The binder, an antibody Fv, covers a surface of a DUF4286 family protein from Flavobacteriaceae that combines helical residues, many of them charged or polar, with a patch of strand. All structures and binding effects described here come from computed models of the complex, not from measurement.

Target sequence: MQKFGYSFPIDPEKVEDWLNFVKEIKHNRSEEFSQMHARIGVYKESWYLQQRNNTYEVVVYTEAESENFMLNFKNDHSDFSNWFRAQVAKFQTIDLDTEIEMPQLVLDWNS

Starting Fv: VH: QVQLQESGPGLVKPSETLSLTCTVSGGSFRLQYYSWIRQPPGKGLEWIGYIFFKTLNEYNPSLKSRVTISVDTSKKQFSLKLSSVTAADTAVYYCARNMNGDSIGPFEIWGQGTMVTVSS VL: QSALTQPASVSGSPGQSITISCTGTSSDVKSFDDVSWYQQHPGKAPKFMIYDVSNRPSGVSNRFSGSKSGNTASLTISGLQAEDEADYYCSSEGIGDTVAFGGGTKLTVL

Here is the predicted structure of the unmutated complex.
Amino acid sequence: MQKFGYSFPIDPEKVEDWLNFVKEIKHNRSEEFSQMHARIGVYKESWYLQQRNNTYEVVVYTEAESENFMLNFKNDHSDFSNWFRAQVAKFQTIDLDTEIEMPQLVLDWNS
Amino acid sequence: QVQLQESGPGLVKPSETLSLTCTVSGGSFRLQYYSWIRQPPGKGLEWIGYIFFKTLNEYNPSLKSRVTISVDTSKKQFSLKLSSVTAADTAVYYCARNMNGDSIGPFEIWGQGTMVTVSS
Amino acid sequence: QSALTQPASVSGSPGQSITISCTGTSSDVKSFDDVSWYQQHPGKAPKFMIYDVSNRPSGVSNRFSGSKSGNTASLTISGLQAEDEADYYCSSEGIGDTVAFGGGTKLTVL
Repeated sequence: MQKFGYSFPIDPEKVEDWLNFVKEIKHNRSEEFSQMHARIGVYKESWYLQQRNNTYEVVVYTEAESENFMLNFKNDHSDFSNWFRAQVAKFQTIDLDTEIEMPQLVLDWNS
Repeated sequence: QVQLQESGPGLVKPSETLSLTCTVSGGSFRLQYYSWIRQPPGKGLEWIGYIFFKTLNEYNPSLKSRVTISVDTSKKQFSLKLSSVTAADTAVYYCARNMNGDSIGPFEIWGQGTMVTVSS
Repeated sequence: QSALTQPASVSGSPGQSITISCTGTSSDVKSFDDVSWYQQHPGKAPKFMIYDVSNRPSGVSNRFSGSKSGNTASLTISGLQAEDEADYYCSSEGIGDTVAFGGGTKLTVL
């Protein structure tokens, strides 16, 4: 099990729409969301919305079997995952078809 | 330091809409979870719902069909509307700010509360 | 009808320790790792006392402590004082991103 921290920009003009996407997952598609995470090898995930001046980001913490979870997500072909990727592409300024360098873990504190 | 203050009519007629506003002062208003909680006289606390920003929300299932929580960012206010009220909606109404961006509490900062009576 | 069950009342003498319980069901409460506690004096707003089972916010006396075992959380007040006489509520995440409150416990200091 490995820990990952990463972030993606959110189009400032689409933050409300992005939050409606979050609401849709929470209210109507939570089981499908859980099933997608299980298929791609993700055990835990948290999303934080951060604002800096005029920019917005989703900051994500993920615990997964391996670093391959992002490739597994890209290659998951369920109807839910196709919808999910379309929403991400619509609101977040990231190209999921390109190679993404993940941030490096530099401090792992536990109590 | 952040302060919350409820405002609105203390008396509402049955079948009308209860409308309250919470004014937030002394801190950052944006990107926070805000909640409404009520307490009927002599009874316990009942969670009504939360809002984050303008759109992310959830309501107590027993009230969901009658409740709307909304935000006015420019006035640093969030509001509660409860439609079709009855005597059962008589309560002290509290607004609150949730701790550290958590939708389900804990409720770190509370307003002083406002009594709303539903009566003919 | 509350998803969280608390005793209706507890009592103790000054200087003693008392414990207030809060019991959830696995069907009505998500994880019970997020239990919070609130103190409410008559005519006042609730005061935030404990979060995440056992953490005290700044300014809360160390006489107040929290713990849990299984589906039961406990608030313990040591060195009981007259001003501790109040109503106490627990809270935890309910089903579907909702909030459950316990029914409340009246603490009387004799």

Numbering is sequential along each chain. Binder residues are labelled heavy or light, and all others belong to the target. Initially, heavy CDR-H2 lies along the helical residues from Val15 to His27, heavy CDR-H1 reaches the strand residues Gln51 and Tyr56, and Asp97 of light CDR-L3 forms a salt bridge with Lys26.

The first variant combines heavy L56I with light G96L, and computed binding goes up. Heavy residue 56 shifts its packing from Lys23 to Leu19, while light Leu96 rests against His27, where glycine had no steady contact. Heavy Thr55 also gains hydrogen bonds to Glu16, although those to Lys23 and Lys26 from other heavy residues are lost. Better nonpolar packing may explain the gain, and the variant becomes the parent sequence.

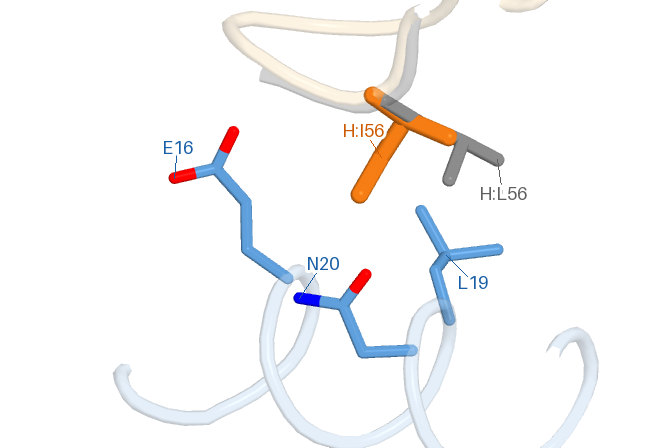
Heavy L56I near Glu16, Leu19 and Asn20, with the old binder laid onto the new pose; in close-ups, old side chains are gray, new ones orange and target residues blue. Only one of the repeated predictions is pictured each time, with dashes for its possible hydrogen bonds; the description keeps to bonds found in a majority of the models.

With heavy L31F, F53K and S103R and light D97L, the predicted effect is strongly negative. No reliable pose emerges, so causes can only be inferred. Heavy Phe53 had packed against Val15, Glu16, Leu19 and Tyr56, a largely nonpolar site that may suit lysine poorly.

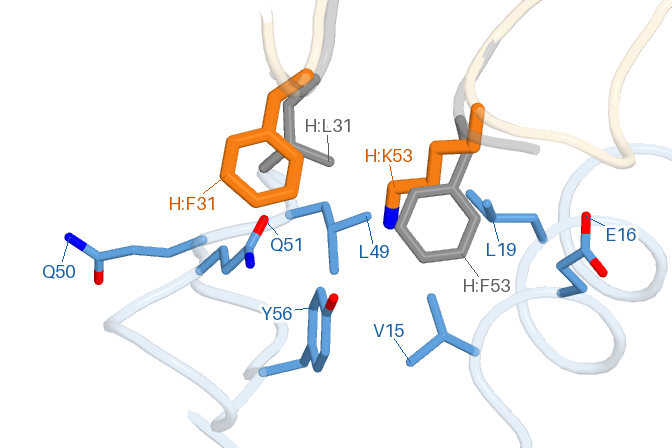
Heavy F53K and L31F laid onto the earlier pose, near Val15, Leu19, Gln51 and Tyr56.

Heavy T55D with E58G sends computed binding sharply down, leaving the placement uncertain. Aspartate replaces a hydroxyl that hydrogen-bonded to Glu16 with a like charge, and glycine removes the salt bridge from heavy Glu58 to Lys23. Either loss could be responsible.

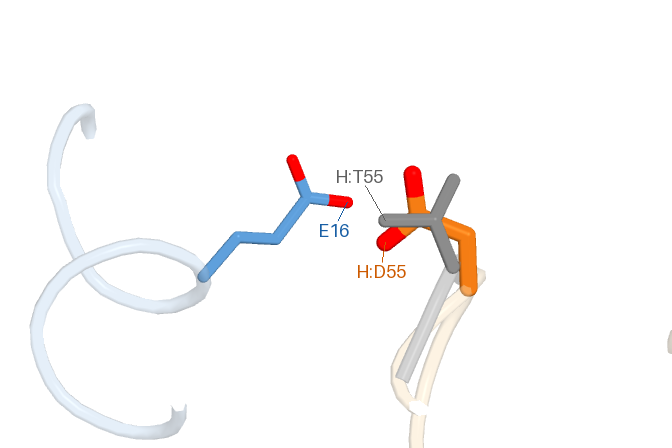
Heavy T55D beside Glu16.

For heavy T55S and I104P with light D97E, the predicted effect is positive. Serine keeps both hydrogen bonds to Glu16, suggesting that threonine's methyl group is dispensable. Light Asp97 had only packed against His27 in the parent sequence, whereas the longer glutamate also forms a salt bridge with Lys26. Heavy residue 104, in CDR-H3, has no steady contact in either form. All three mutations are carried forward.

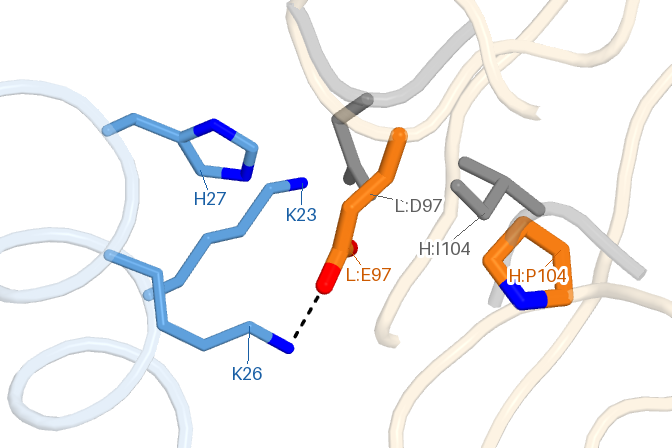
Light D97E and heavy I104P, with Lys23, Lys26 and His27.

Heavy R30G, F53H, N100F and D102S together raise computed binding. Histidine retains the ring packing of heavy Phe53 and adds hydrogen bonds to Glu16 and Tyr56, plausibly satisfying the polar groups around this site. Heavy positions 30 and 100 have no steady contact before or after, and heavy 102 loses a backbone hydrogen bond to Lys26. Histidine is the likeliest contributor, though it is not isolated, and all four enter the parent sequence.

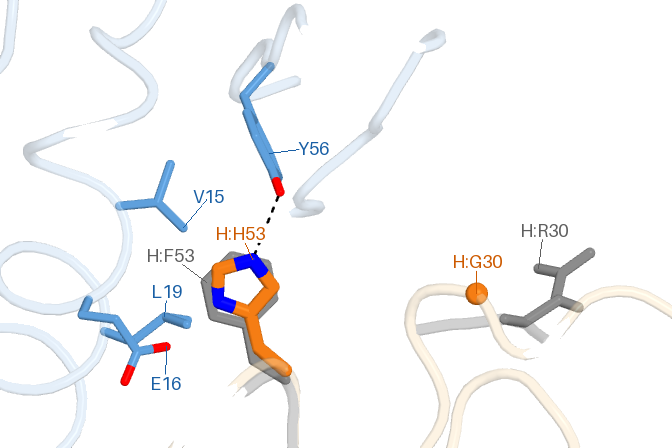
Heavy F53H and R30G, with Val15, Glu16, Leu19 and Tyr56.

When heavy L31V is paired with light L96F, computed binding goes down. Heavy Leu31 spans Leu49, Gln50 and Gln51, but the shorter valine misses Gln50. Light Phe96 keeps the His27 packing and adds a backbone hydrogen bond to it, yet the pair is not retained.

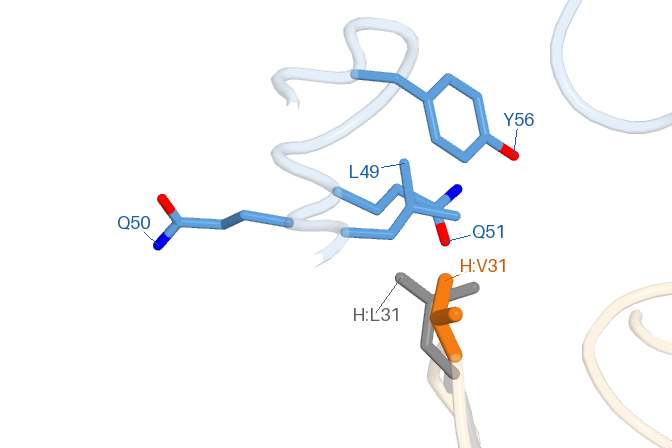
Heavy L31V against Leu49, Gln50, Gln51 and Tyr56.

Heavy L31F, K54E, S55K and S103K have a large negative predicted effect, and the model cannot place the binder with confidence. Heavy Lys54 and Ser55 both contacted Glu16. The mutations put a like charge beside that glutamate and remove its hydroxyl partner, either of which may be costly.

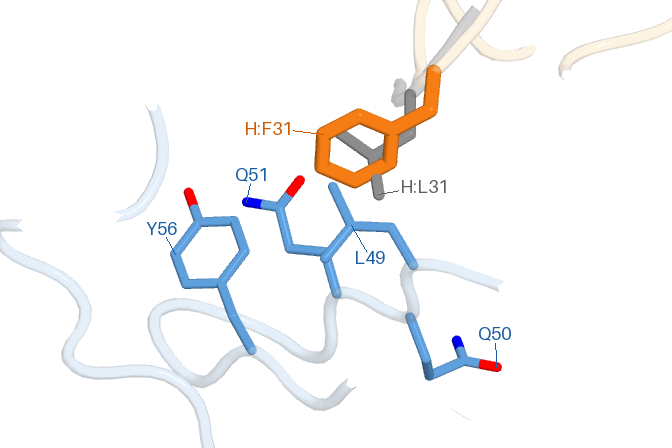
Heavy L31F near Leu49, Gln50, Gln51 and Tyr56.

Computed binding falls steeply with heavy L31R and H53Y plus light L96G and E97Y. No dependable pose is found. Both ends of the interface change at once: heavy 31 becomes charged, heavy 53 grows bulkier, and the light chain gives up the leucine on His27 and the carboxylate paired with Lys26.

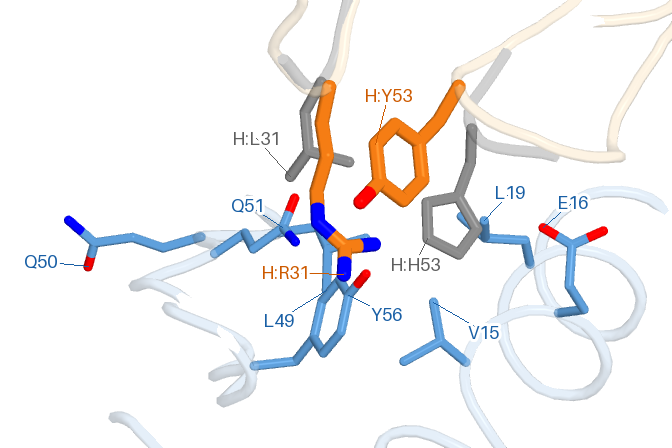
Heavy L31R and H53Y laid onto the earlier pose, near Glu16, Leu19, Leu49 and Tyr56.

A variant carrying heavy L31F, F52V, S55P and N57D also lowers computed binding greatly, without a credible pose. Proline has neither the hydroxyl nor the backbone NH of serine, so it probably disrupts bonding to Glu16. Valine also offers Leu19 less surface than heavy Phe52 did.

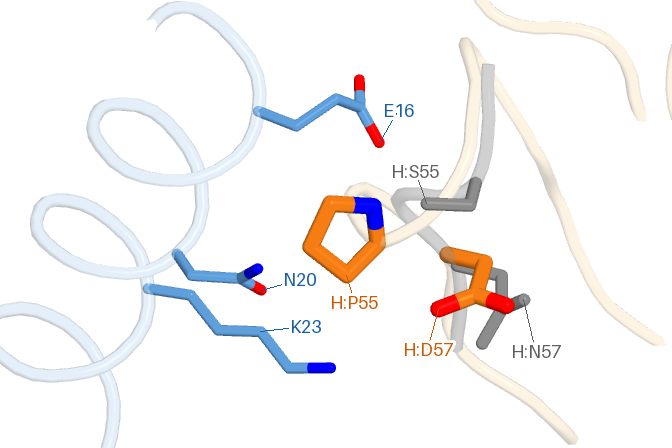
Heavy S55P and N57D laid onto the earlier pose, near Glu16, Asn20 and Lys23.

The predicted effect of heavy L31I, S55P, I56V and N57D is strongly negative, with the complex again unresolved. Besides the proline, valine shortens the side chain lying on Glu16 and Leu19. Heavy Asn57 bonded to Lys23 through the backbone, so that contact says little about the aspartate.

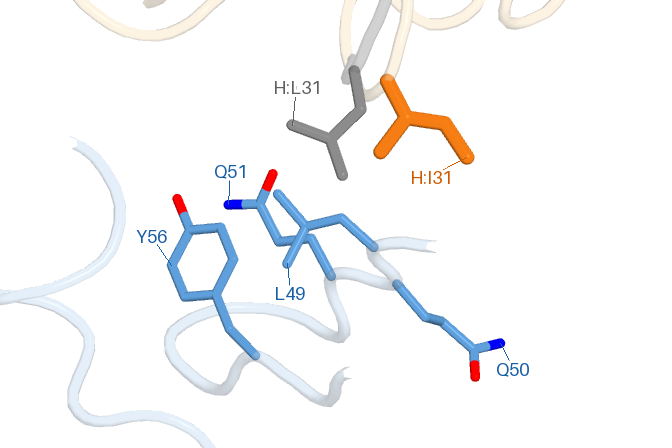
Heavy L31I laid onto the earlier pose, near Leu49, Gln50, Gln51 and Tyr56.

Heavy K54Y and light L96N take computed binding far down and yield no trustworthy pose. Tyrosine removes a positive charge next to Glu16, while asparagine replaces the nonpolar surface against His27 with a polar amide. Their contributions cannot be separated.

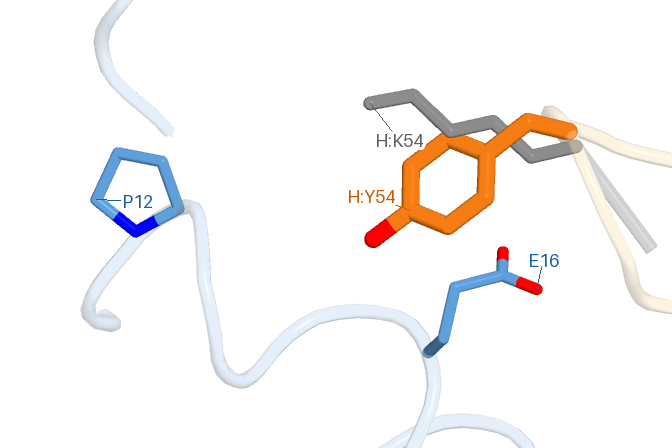
Heavy K54Y laid onto the earlier pose, near Pro12 and Glu16.

Introducing heavy I56F and light L96Y gives a negative predicted effect. The phenylalanine keeps Leu19 but trades Glu16 for Val22 and Lys23, and the tyrosine makes no steady contact. Heavy Glu58 exchanges its Lys23 salt bridge for a hydrogen bond to His27, while light Glu97 loses its own bond to that histidine. The larger rings may displace their polar neighbours.

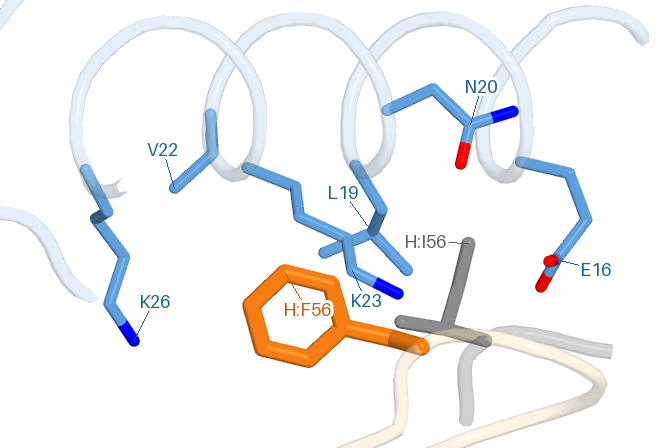
Heavy I56F among Glu16, Leu19, Val22 and Lys23.

Under heavy L31W, I56V, N57D and E58N, computed binding drops markedly and no convincing pose remains. Tryptophan may be too large for the strand site that leucine covered, and neutral asparagine cannot reproduce the salt bridge from heavy Glu58 to Lys23.

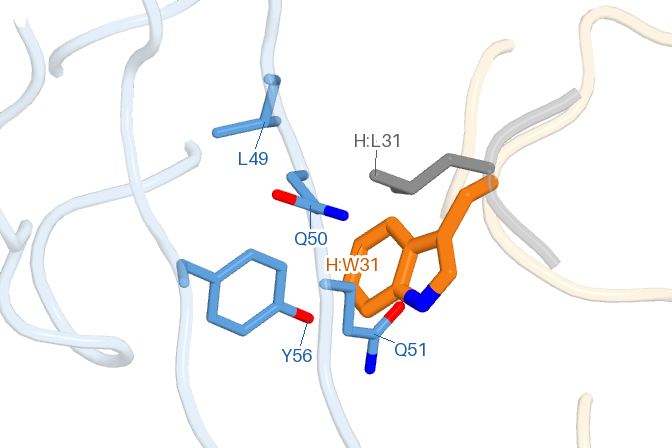
Heavy L31W laid onto the earlier pose, near Leu49, Gln50, Gln51 and Tyr56.

Heavy I56L, a reversion, is combined with light L96M, and the predicted effect is strongly negative. Leucine packs on Leu19 and Lys23 instead of Glu16 and Leu19, and methionine loses steady contact with His27. Heavy His53 also parts from Val15 and Tyr56. Side-chain shape thus seems to matter beyond hydrophobicity, since two conservative changes accompany a loosening further along the loop.

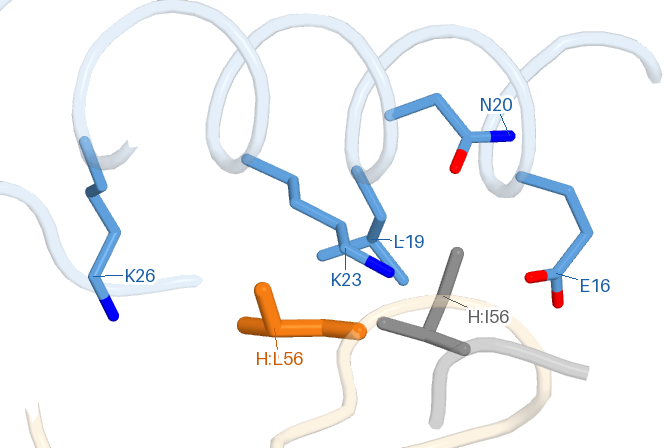
Heavy I56L among Glu16, Leu19, Asn20, Lys23 and Lys26.

With heavy L31P and F52M and light E97D, computed binding goes down substantially. Proline misses Gln50, methionine still meets Leu19, and aspartate keeps the Lys26 salt bridge but loses both packing and hydrogen bonding to His27. Glutamate's extra length appears to let it serve both partners, although these losses may not explain the whole decline.

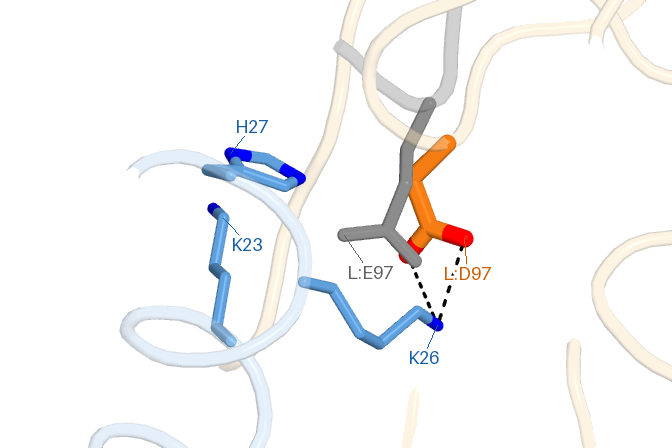
Light E97D with Lys23, Lys26 and His27.

Heavy S55P with S103F produces a large fall in computed binding and no well-defined pose. Heavy Ser103 only grazed Lys26, whereas heavy Ser55 bonded to Glu16. The proline is therefore the more obvious suspect, but crowding by phenylalanine cannot be excluded.

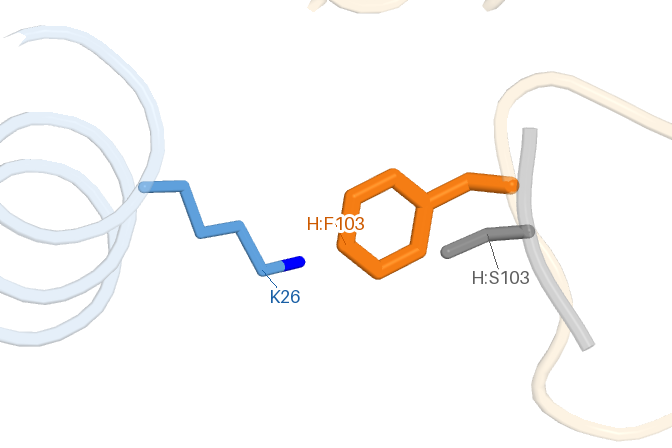
Heavy S103F laid onto the earlier pose, near Lys26.

For heavy K54Q and E58T with light L96I and E97R, the predicted effect is severely negative, and the binder cannot be placed reliably. Both carboxylates that paired with Lys23 and Lys26 disappear, and arginine probably brings repulsion to this basic patch.

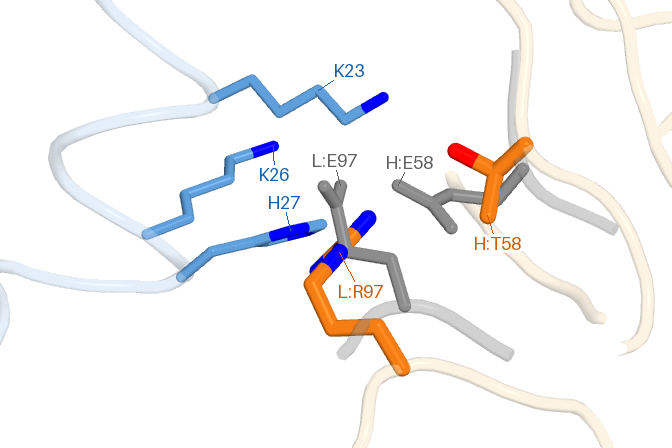
Light E97R and heavy E58T laid onto the earlier pose, near Lys23, Lys26 and His27.

The best design is therefore the fifth variant, which carries heavy R30G, F53H, T55S, L56I, N100F, D102S and I104P with light G96L and D97E. Its computed binding is far above that of the starting Fv, and its modelled interface is moderately confident.

Final Fv: VH: QVQLQESGPGLVKPSETLSLTCTVSGGSFGLQYYSWIRQPPGKGLEWIGYIFHKSINEYNPSLKSRVTISVDTSKKQFSLKLSSVTAADTAVYYCARNMFGSSPGPFEIWGQGTMVTVSS VL: QSALTQPASVSGSPGQSITISCTGTSSDVKSFDDVSWYQQHPGKAPKFMIYDVSNRPSGVSNRFSGSKSGNTASLTISGLQAEDEADYYCSSEGILETVAFGGGTKLTVL

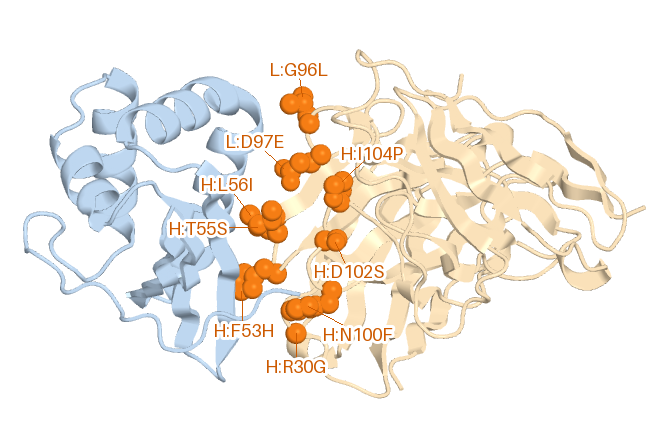
The whole final complex, with the target pale blue, the binder pale orange and side chains that differ from the start as orange spheres.

On this target, the predictions favor an interface carried by heavy CDR-H2 and flanked by heavy CDR-H1 and light CDR-L3. Around Glu16 and Leu19, they favor phenylalanine at heavy 52, a ring that also hydrogen-bonds at heavy 53 (histidine), lysine at heavy 54, a small hydroxyl side chain at heavy 55 and isoleucine at heavy 56. The basic patch of Lys23, Lys26 and His27 is best met by glutamates at heavy 58 and light 97, with heavy Asn57 supplying a backbone bond. Leucine suits both heavy 31, across the strand, and light 96, against His27.

The predictions disfavor proline or charge at heavy 55, loss of either glutamate, replacement of either leucine or of heavy Ile56, and large side chains at heavy 103. Because every variant carries several mutations, these preferences are inferences from combinations rather than isolated effects.